The starting design was an antibody Fv modelled against a DUF192 domain-containing protein from Bacillota. No binding was measured: every structure and outcome here came from computational prediction.

Target sequence: MRIINRTKAAVLADNVEVAETWVTRLRGLMFRDRLQEKHCLILKPCNSIHTCFMRFNIDVLFVGDEGEILYLLENMPPFRFSPIVRKARFIIELPAHTISLTGTSLGDRLSNLKE

Starting design: VH: QVQLVQSGAEVKKPGSSVKVSCKASGGTSNIYSLGWVRQAPGQGLEWVGSVFPIFDMANYARKFQGRVTITADKSSNIAYMELTSLRFEDTAVYYCARRDLPQYDENGQETDDLEDVWGQGTTVTVSS VL: QSALTQPPSASGSPGQSVTISCTGTYNDVGDYYYVSWYQQHAGKVPKLMIFEDSKRPSGVPDRFSGSKSGNTASLTVSGLQAEDEADYYCSSLDVVTGIEVFGGGTKLTVL

Structure prediction before any mutation:
Amino acid sequence: MRIINRTKAAVLADNVEVAETWVTRLRGLMFRDRLQEKHCLILKPCNSIHTCFMRFNIDVLFVGDEGEILYLLENMPPFRFSPIVRKARFIIELPAHTISLTGTSLGDRLSNLKE
Amino acid sequence: QVQLVQSGAEVKKPGSSVKVSCKASGGTSNIYSLGWVRQAPGQGLEWVGSVFPIFDMANYARKFQGRVTITADKSSNIAYMELTSLRFEDTAVYYCARRDLPQYDENGQETDDLEDVWGQGTTVTVSS
Amino acid sequence: QSALTQPPSASGSPGQSVTISCTGTYNDVGDYYYVSWYQQHAGKVPKLMIFEDSKRPSGVPDRFSGSKSGNTASLTVSGLQAEDEADYYCSSLDVVTGIEVFGGGTKLTVL
């Protein structure tokens, strides 16, 4: 499965992990040393995240009903909390710098998210 | 302006247990860590462990693993540290310390307006 | 659990700068370890002076600065004043395990 930014014609990830339970969403990327290039974690349903207990920075996308990016955080360091993004349906956690390298921005539309 | 008030001094015999409380008042953030740090007479600071109430998780220094339990009751804003199998070298002032964790706002800016507050300390004396 | 090494003492005259080091035994001060610095006056509770290597809490004078290079963190006190005489402790938080360790402390004397 691949996550594509259709607006920018860029592949964000080609290895997708999904956290759908309350426990797996809270755990997120805890206790990990890295997130490999083109890997992502999708938290679904979810509208806020944290970066506690992990040894790397991440990029974060907050995605709405129509696959639109509502909010984003670049290069988020450990031990941080996001705001609650009320309209977000799910969150994509990506390797740091993925947003800048792909030119991804607010309002861009993603595809292959409903698989 | 969080304030931390700890339970009173304790005198304990070797092999017994002590449970120290730390009550928070006045805080506005519910996203924080609460650590326990001790200081033996004439000595430096030593981390015992911490609790992260939002995760219901505690982490302990290796030397205390198996002897210490740190808990927090979010509904009462009281945290506890219980140390078992007490030894003479456990004689110290035990501090609780609370630090807010950084958050991002709706504009993508992280706050650096963090409170770091220490309790008054609880003297634990282990003697026969 | 790793120890952090600080000099036992440091001194300076009023108006001078003093730097206190905090060196990890292993890789326990470098990337993804958050270093804090605490000031403790005799008989008082510790006060946070620096967090996340170089950030100052509100109310801490800007003459206190923190830095980190390799496995060594440093606290620099510029424009030294008599009230800066205290014990100073570094600490390092492992961002993955949540385990924290303190240095042995440095007694700062203002001459």
């Amino acid at each position: 499965m691949r996550i594509i930014n259709r607006t920018k014609a860029a592949v964000l990830a080609d290895n997708v992990e999904v956290a759908e339970t309350w426990v797996t969403r809270l755990r997120g990327l805890m206790f990990r040393d890295r997130l490999q290039e083109k890997h992502c974690l999708i938290l679904k349903p979810c509208n806020s995240i944290h970066t506690c207990f992990m040894r790397f920075n991440i990029d974060v996308l907050f995605v709405g009903d129509e696959g639109e990016i509502l909010y984003l955080l670049e290069n988020m360091p450990p031990f941080r909390f996001s705001p609650i993004v009320r309209k977000a349906r799910f969150i994509i956690e990506l390797p740091a710098h993925t947003i800048s390298l792909t030119g991804t921005s607010l309002g861009d539309r993603l595809s292959n998210l409903k698989e | 302006q969080v304030q931390l008030v700890q339970s009173g001094a304790e005198v304990k015999k070797p092999g017994s247990s002590v449970k120290v409380s730390c009550k928070a008042s006045g805080g506005t953030s519910n996203i924080y860590s609460l650590g326990w740090v001790r200081q033996a007479p004439g000595q430096g600071l030593e981390w015992v462990g911490s609790v992260f109430p939002i995760f219901d998780m505690a982490n302990y220094a290796r030397k205390f693993q198996g002897r210490v339990t740190i808990t927090a009751d979010k509904s009462s804003n009281i945290a506890y540290m219980e140390l078992t199998s007490l030894r003479f070298e456990d004689t110290a002032v035990y501090y609780c310390a609370r630090r807010d964790l950084p958050q991002y706002d709706e504009n993508g800016q992280e706050t650096d307006d963090l409170e770091d507050v220490w309790g008054q300390g609880t003297t634990v004396t282990v003697s026969s | 659990q790793s120890a952090l090494t600080q000099p036992p003492s440091a001194s300076g005259s009023p108006g001078q700068s003093v730097t206190i080091s905090c060196t990890g035994t292993y890789n326990d001060v470098g990337d993804y370890y958050y270093v804090s610095w605490y000031q403790q006056h005799a008989g008082k509770v510790p006060k946070l002076m620096i967090f996340e290597d170089s950030k100052r809490p509100s109310g801490v004078p800007d003459r206190f600065s923190g830095s980190k290079s390799g496995n060594t963190a440093s606290l620099t006190v510029s424009g030294l004043q008599a009230e800066d005489e205290a014990d100073y402790y570094c600490s390092s938080l492992d961002v993955v395990t949540g385990i924290e360790v303190f240095g042995g402390g440095t007694k700062l004397t203002v001459l």

Numbering runs sequentially along each chain rather than by an antibody scheme. Binder residues are marked VH or VL, and all others belong to the target.

The Fv sat mainly on two target loops, spanning H50 to N57 and E74 to P83. In CDR-H2, VH F55 lay against L26, M30, H50, C52, F53 and F81, with VH M57 on F31 and F53. CDR-H3 ran alongside R80 and F81, making backbone hydrogen bonds with the latter. The light chain covered R55, P78 and F79. VL D94 formed a salt bridge with R55, while VH E110 and VL E52 paired with R80.

After the first edits, I to L at VH position 31 and V to Y at VL position 95, the predicted affinity for the target was lower. VH L31 still rested on F81. VL Y95 reached M54 and R55 but lacked the valine's backbone hydrogen bond with F53, and VL Y32 lost its packing on F56 and P78. The larger ring may have displaced its neighbours, though neither edit was tested alone. The starting design remained the running best.

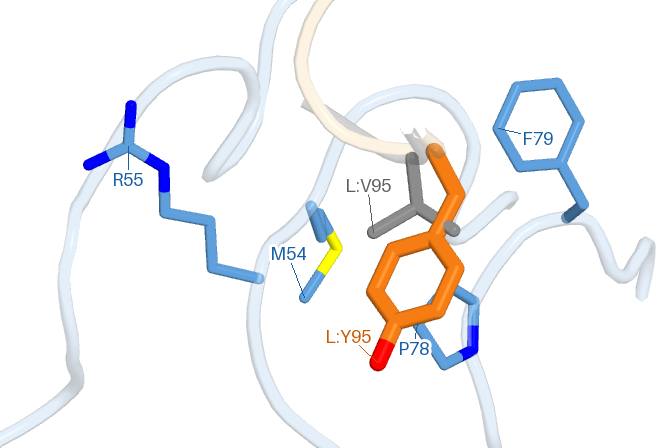
V to Y at VL position 95 near target M54, R55, P78 and F79, with the old side chain gray, the new one orange and the target's residues blue. In every panel, a dashed line is a polar contact in that particular model; some don't hold up in repeat predictions, and the text doesn't count them.

What M to I at VH position 57 and D to R at VL position 94 produced together was weaker predicted binding. The shorter, branched VH I57 kept F53 but no longer reached F31. VL R94 put a positive charge where an acid had paired with R55, and found no stable partner. The backbone bond from VL V95 to F53 also disappeared. Either edit could have been responsible, and both were dropped.

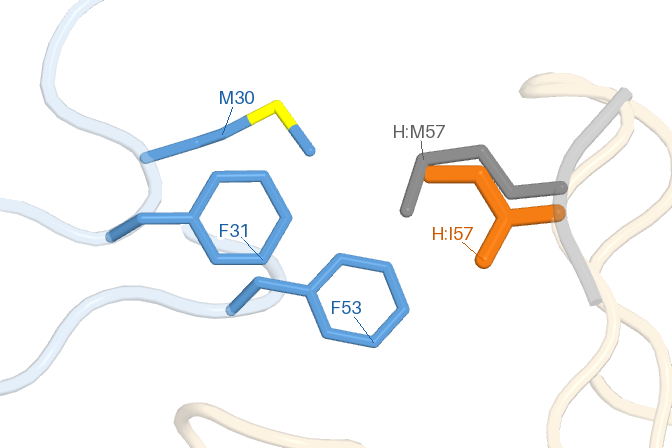
M to I at VH position 57, with target M30, F31 and F53.

For the mutant with F to Y at VH position 55, modelled affinity versus the running best was far lower. The complex could not be placed with confidence, so there were no reliable new contacts to read. The phenylalanine had occupied a largely nonpolar patch, which may have offered an added hydroxyl neither room nor a partner.

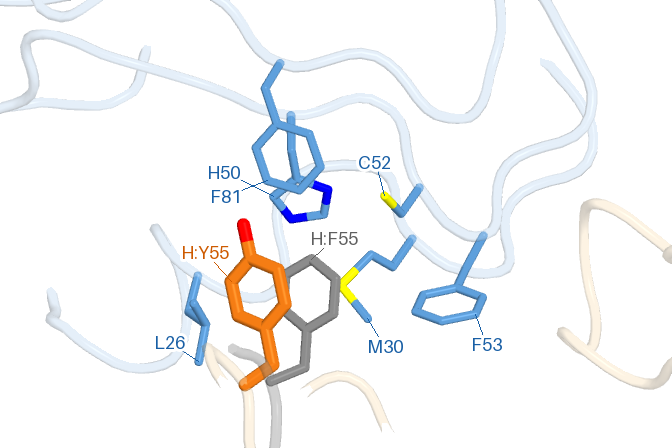
F to Y at VH position 55, with target L26, M30, H50, C52, F53 and F81.

After F to H at the same VH position, predicted affinity was lower. The smaller, more polar ring held on to H50, C52 and F81 but gave up L26, M30 and F53. Both replacements suggested a site suited to a fully nonpolar ring, and VH F55 stayed.

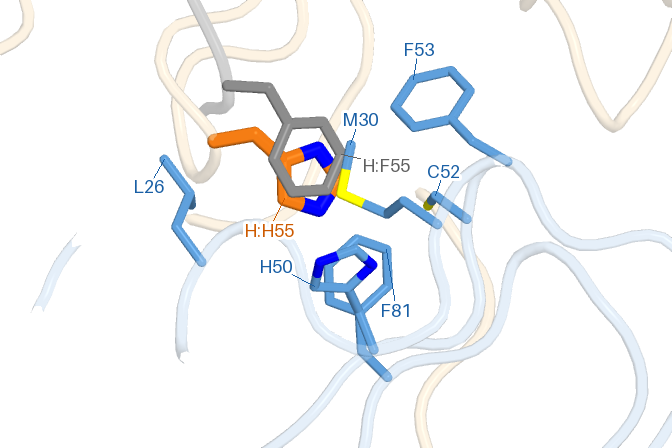
F to H at VH position 55, with target L26, M30, H50, C52, F53 and F81.

What I to A at VH position 31 produced was essentially unaltered predicted binding. Even alanine's methyl group touched F81, so the rest of the isoleucine apparently added little. The running best did not change.

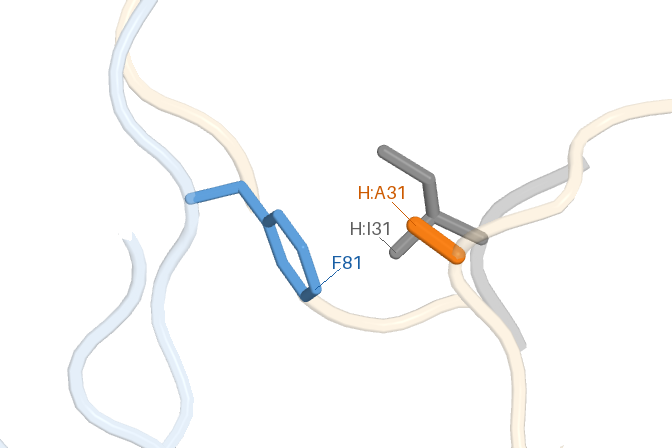
I to A at VH position 31, with target F81.

With I to R at VH position 31, computed affinity was higher than that of the running best. Arginine kept the packing on F81 and added a hydrogen bond to the backbone of S82. Its long nonpolar stem and polar tip can serve both purposes, which may explain the gain. This mutant became the running best.

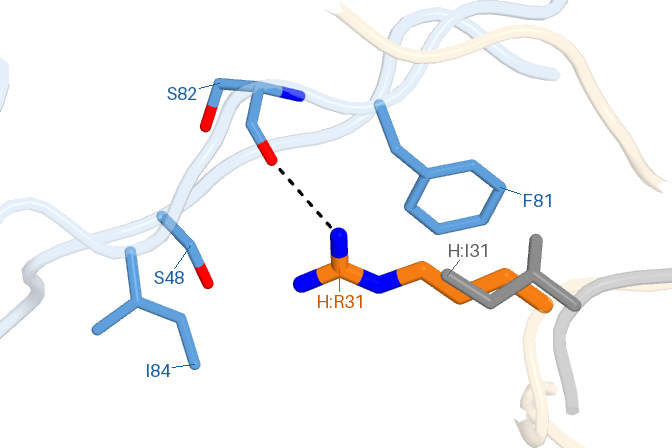
I to R at VH position 31, with target S48, F81, S82 and I84.

After E to L at VH position 106, predicted affinity was higher. The glutamate had only grazed Y71 and P83, whereas leucine settled against P83. A hydrocarbon side chain probably suited the proline ring better than a charged one, enough to offset a lost hydrogen bond between VL Y32 and N57. The edit was carried forward alongside VH R31.

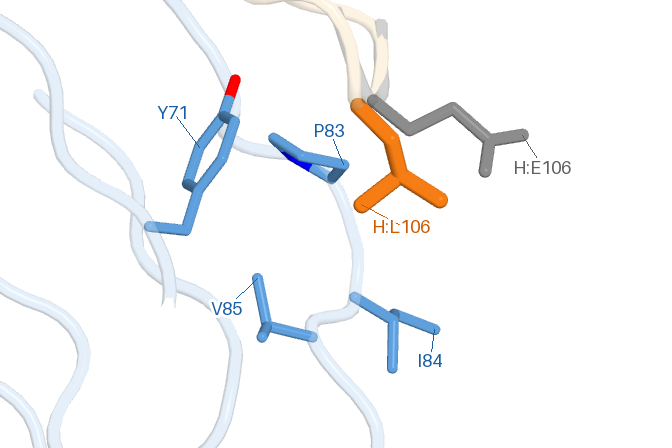
E to L at VH position 106, with target Y71, P83, I84 and V85.

What D to I at VH position 105 produced was weaker modelled binding. The backbone hydrogen bond to Y71 vanished, and isoleucine merely brushed Y71, L73 and P83. Nearby contacts rearranged: VH Q103 moved from F81 to S82 and P83, VH Y104 gained a hydrogen bond to the E74 backbone, and VH L106 left P83. The isoleucine seemingly offered too little in return, and it was discarded.

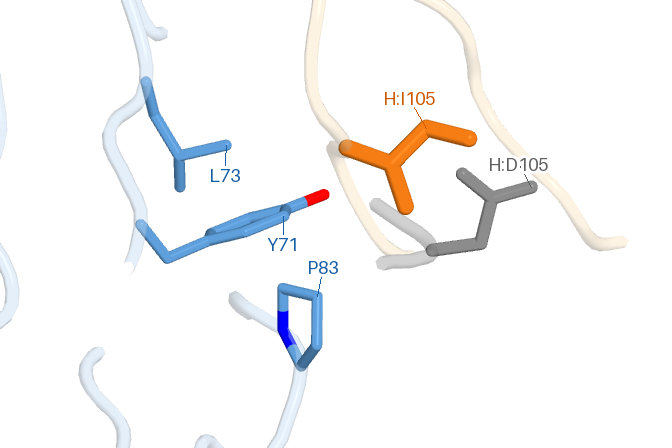
D to I at VH position 105, with target Y71, L73 and P83 and the old binder overlaid on the new pose.

For the mutant combining Y to Q at VL position 32 with G to W at VL position 98, predicted affinity fell far below the running best. VL Y32 had lain across R55, F56 and P78, but glutamine scarcely reached R55. VL W98 gained packing on F53 and F79, while VL L93 lost F79 and VH F55 lost M30. The missing tyrosine, crowding by tryptophan, or both could explain the drop. Neither edit was kept.

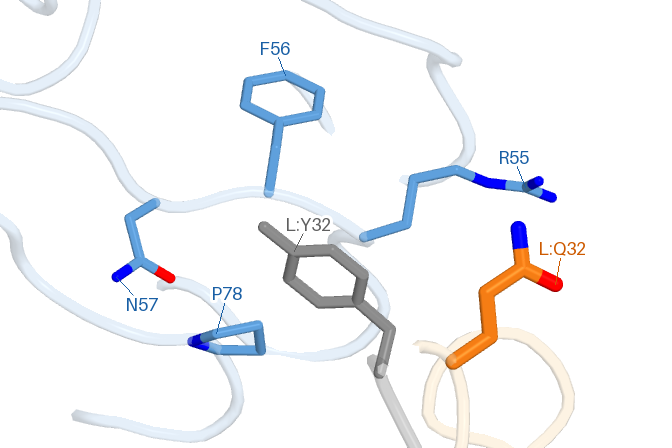
Y to Q at VL position 32, with target R55, F56, N57 and P78.

After Y to I at VL position 32 alone, computed affinity was lower. Isoleucine packed only on R55, and the salt bridge from VL D94 to that arginine was lost. A broad aromatic ring appeared to span this surface in a way that neither glutamine nor isoleucine could, so VL Y32 stayed.

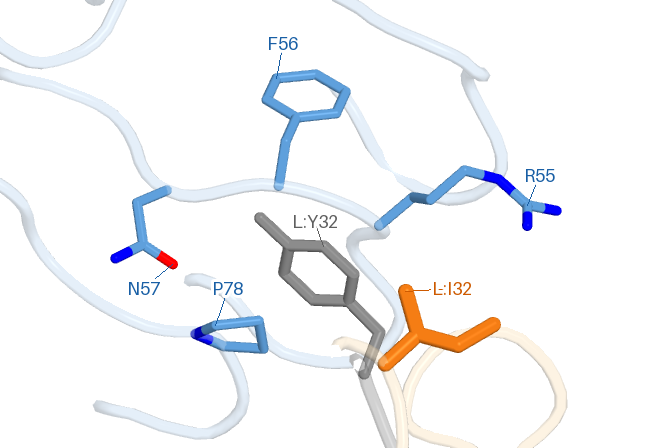
Y to I at VL position 32, with target R55, F56, N57 and P78.

What R to S at VH position 31 produced was about the same predicted binding. Serine touched F81 but made no hydrogen bond to S82. That bond was therefore apparently dispensable, and the contacts did not fully explain arginine's earlier gain. The running best retained VH R31.

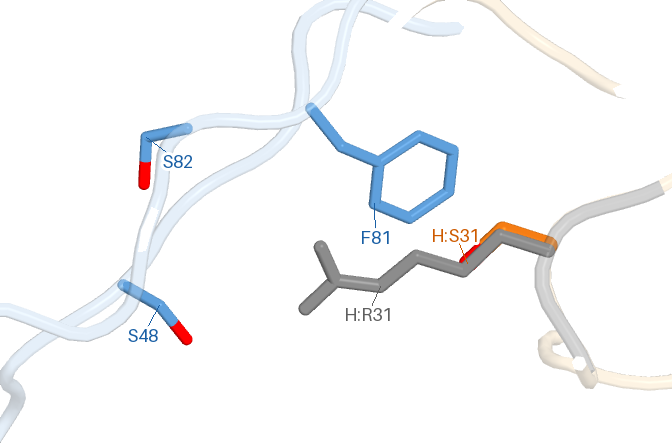
R to S at VH position 31, with target S48, F81 and S82.

With D to Y at VH position 105 and L to F at VL position 93, modelled affinity versus the running best was higher. VH Y105 gave up the backbone bond to Y71 but, unlike isoleucine, packed properly on P83, which VH L106 vacated. VL F93 kept the contact with F79, and VH L101 now joined it there. VH Q103 shifted from F81 to S82 and P83, and VH R31 lost its bond to S82. Aromatic rings often pack well against proline and phenylalanine, so either edit might have helped. Both entered the running best.

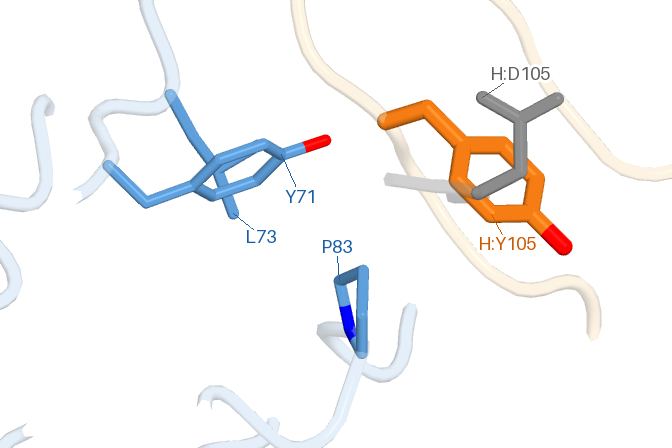
D to Y at VH position 105, with target Y71, L73 and P83 and the old binder overlaid on the new pose.

After M to T at VH position 57 and K to Y at VL position 55, predicted affinity was lower. Threonine lost both F31 and F53. Removing VL K55 took a like charge away from R80, but the tyrosine made no lasting contact. As with isoleucine at VH position 57, methionine's reach may have been missed, although both tests involved a second edit. The pair was dropped.

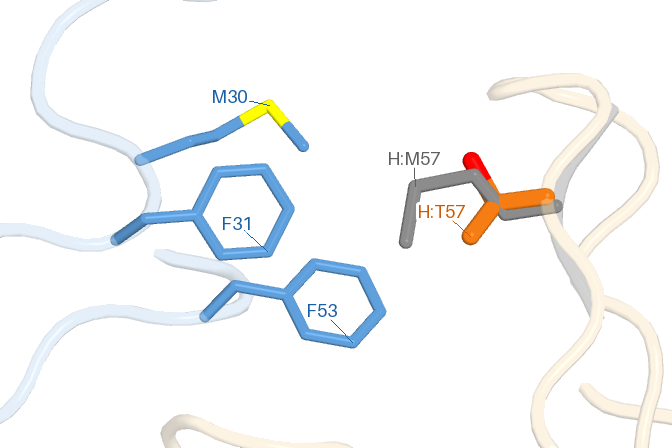
M to T at VH position 57, with target M30, F31 and F53.

What L to Y at VH position 101 and Q to T at VH position 103 produced was weaker computed binding. VH Y101 touched F79 and F81, just as leucine had, and the shorter VH T103 kept P83 but lost S82. Such small contact changes did not clearly explain the result. The running best stood.

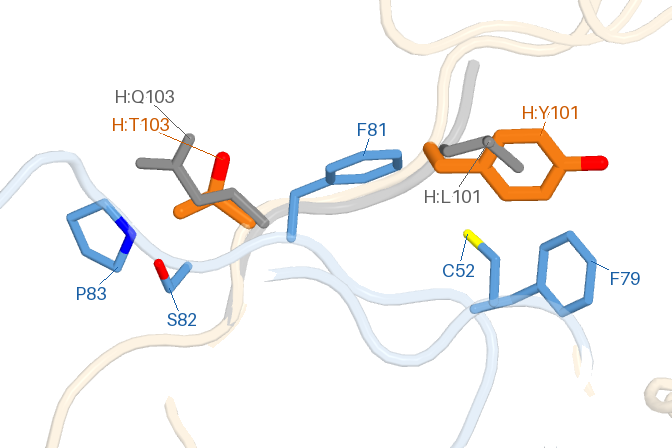
L to Y at VH position 101 and Q to T at VH position 103, with target C52, F79, F81, S82 and P83.

For the mutant with E to W at VL position 52, predicted affinity was similar to the running best. Tryptophan traded the salt bridge with R80 for packing on F79 and R80, and VL Y34 gained a hydrogen bond to that arginine. The gains and the loss appeared to balance, and the edit was not adopted.

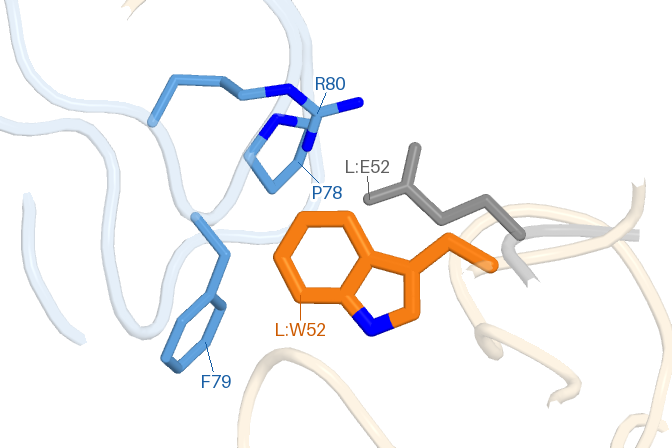
E to W at VL position 52, with target P78, F79 and R80.

The best design overall carried I to R at VH position 31, D to Y at VH position 105, E to L at VH position 106 and L to F at VL position 93. Its predicted affinity was far higher than at the start, and its interface was modelled with confidence. In that model, VH L106 lay on Y71 and L72 and made a backbone hydrogen bond to Y71.

Final design: VH: QVQLVQSGAEVKKPGSSVKVSCKASGGTSNRYSLGWVRQAPGQGLEWVGSVFPIFDMANYARKFQGRVTITADKSSNIAYMELTSLRFEDTAVYYCARRDLPQYYLNGQETDDLEDVWGQGTTVTVSS VL: QSALTQPPSASGSPGQSVTISCTGTYNDVGDYYYVSWYQQHAGKVPKLMIFEDSKRPSGVPDRFSGSKSGNTASLTVSGLQAEDEADYYCSSFDVVTGIEVFGGGTKLTVL

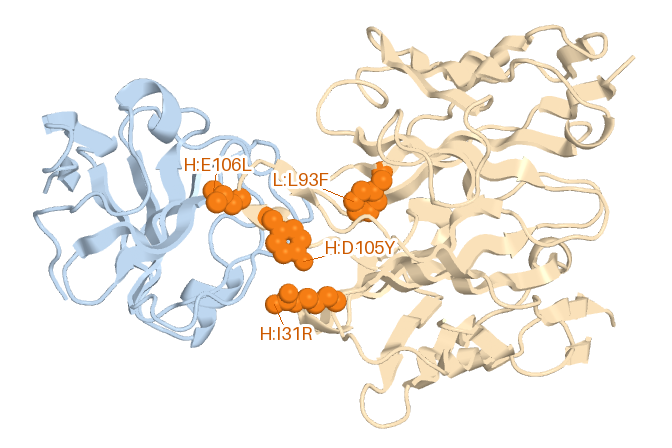
The whole final complex, with the target pale blue, the binder pale orange and the side chains that differ from the start as orange spheres.

For this target, the predictions favored phenylalanine at VH position 55 in the nonpolar patch around F53 and F81, and tyrosine at VL position 32 across R55, F56 and P78. They favored leucine over glutamate at VH position 106, and aromatic rings, tested only as a pair, at VH position 105 and VL position 93, facing P83 and F79. Arginine did well at VH position 31, though serine was comparable, and VL position 52 accepted either an acid or a large aromatic beside R80. The backbone bonds from CDR-H3 to F81 persisted in the final model.

The clearest things to avoid were a polar ring at VH position 55 and loss of the ring at VL position 32. Less certainly, because the edits came in pairs, the predictions also disfavored shortening VH M57, reversing the charge of VL D94 opposite R55, and enlarging VL V95 or VL G98.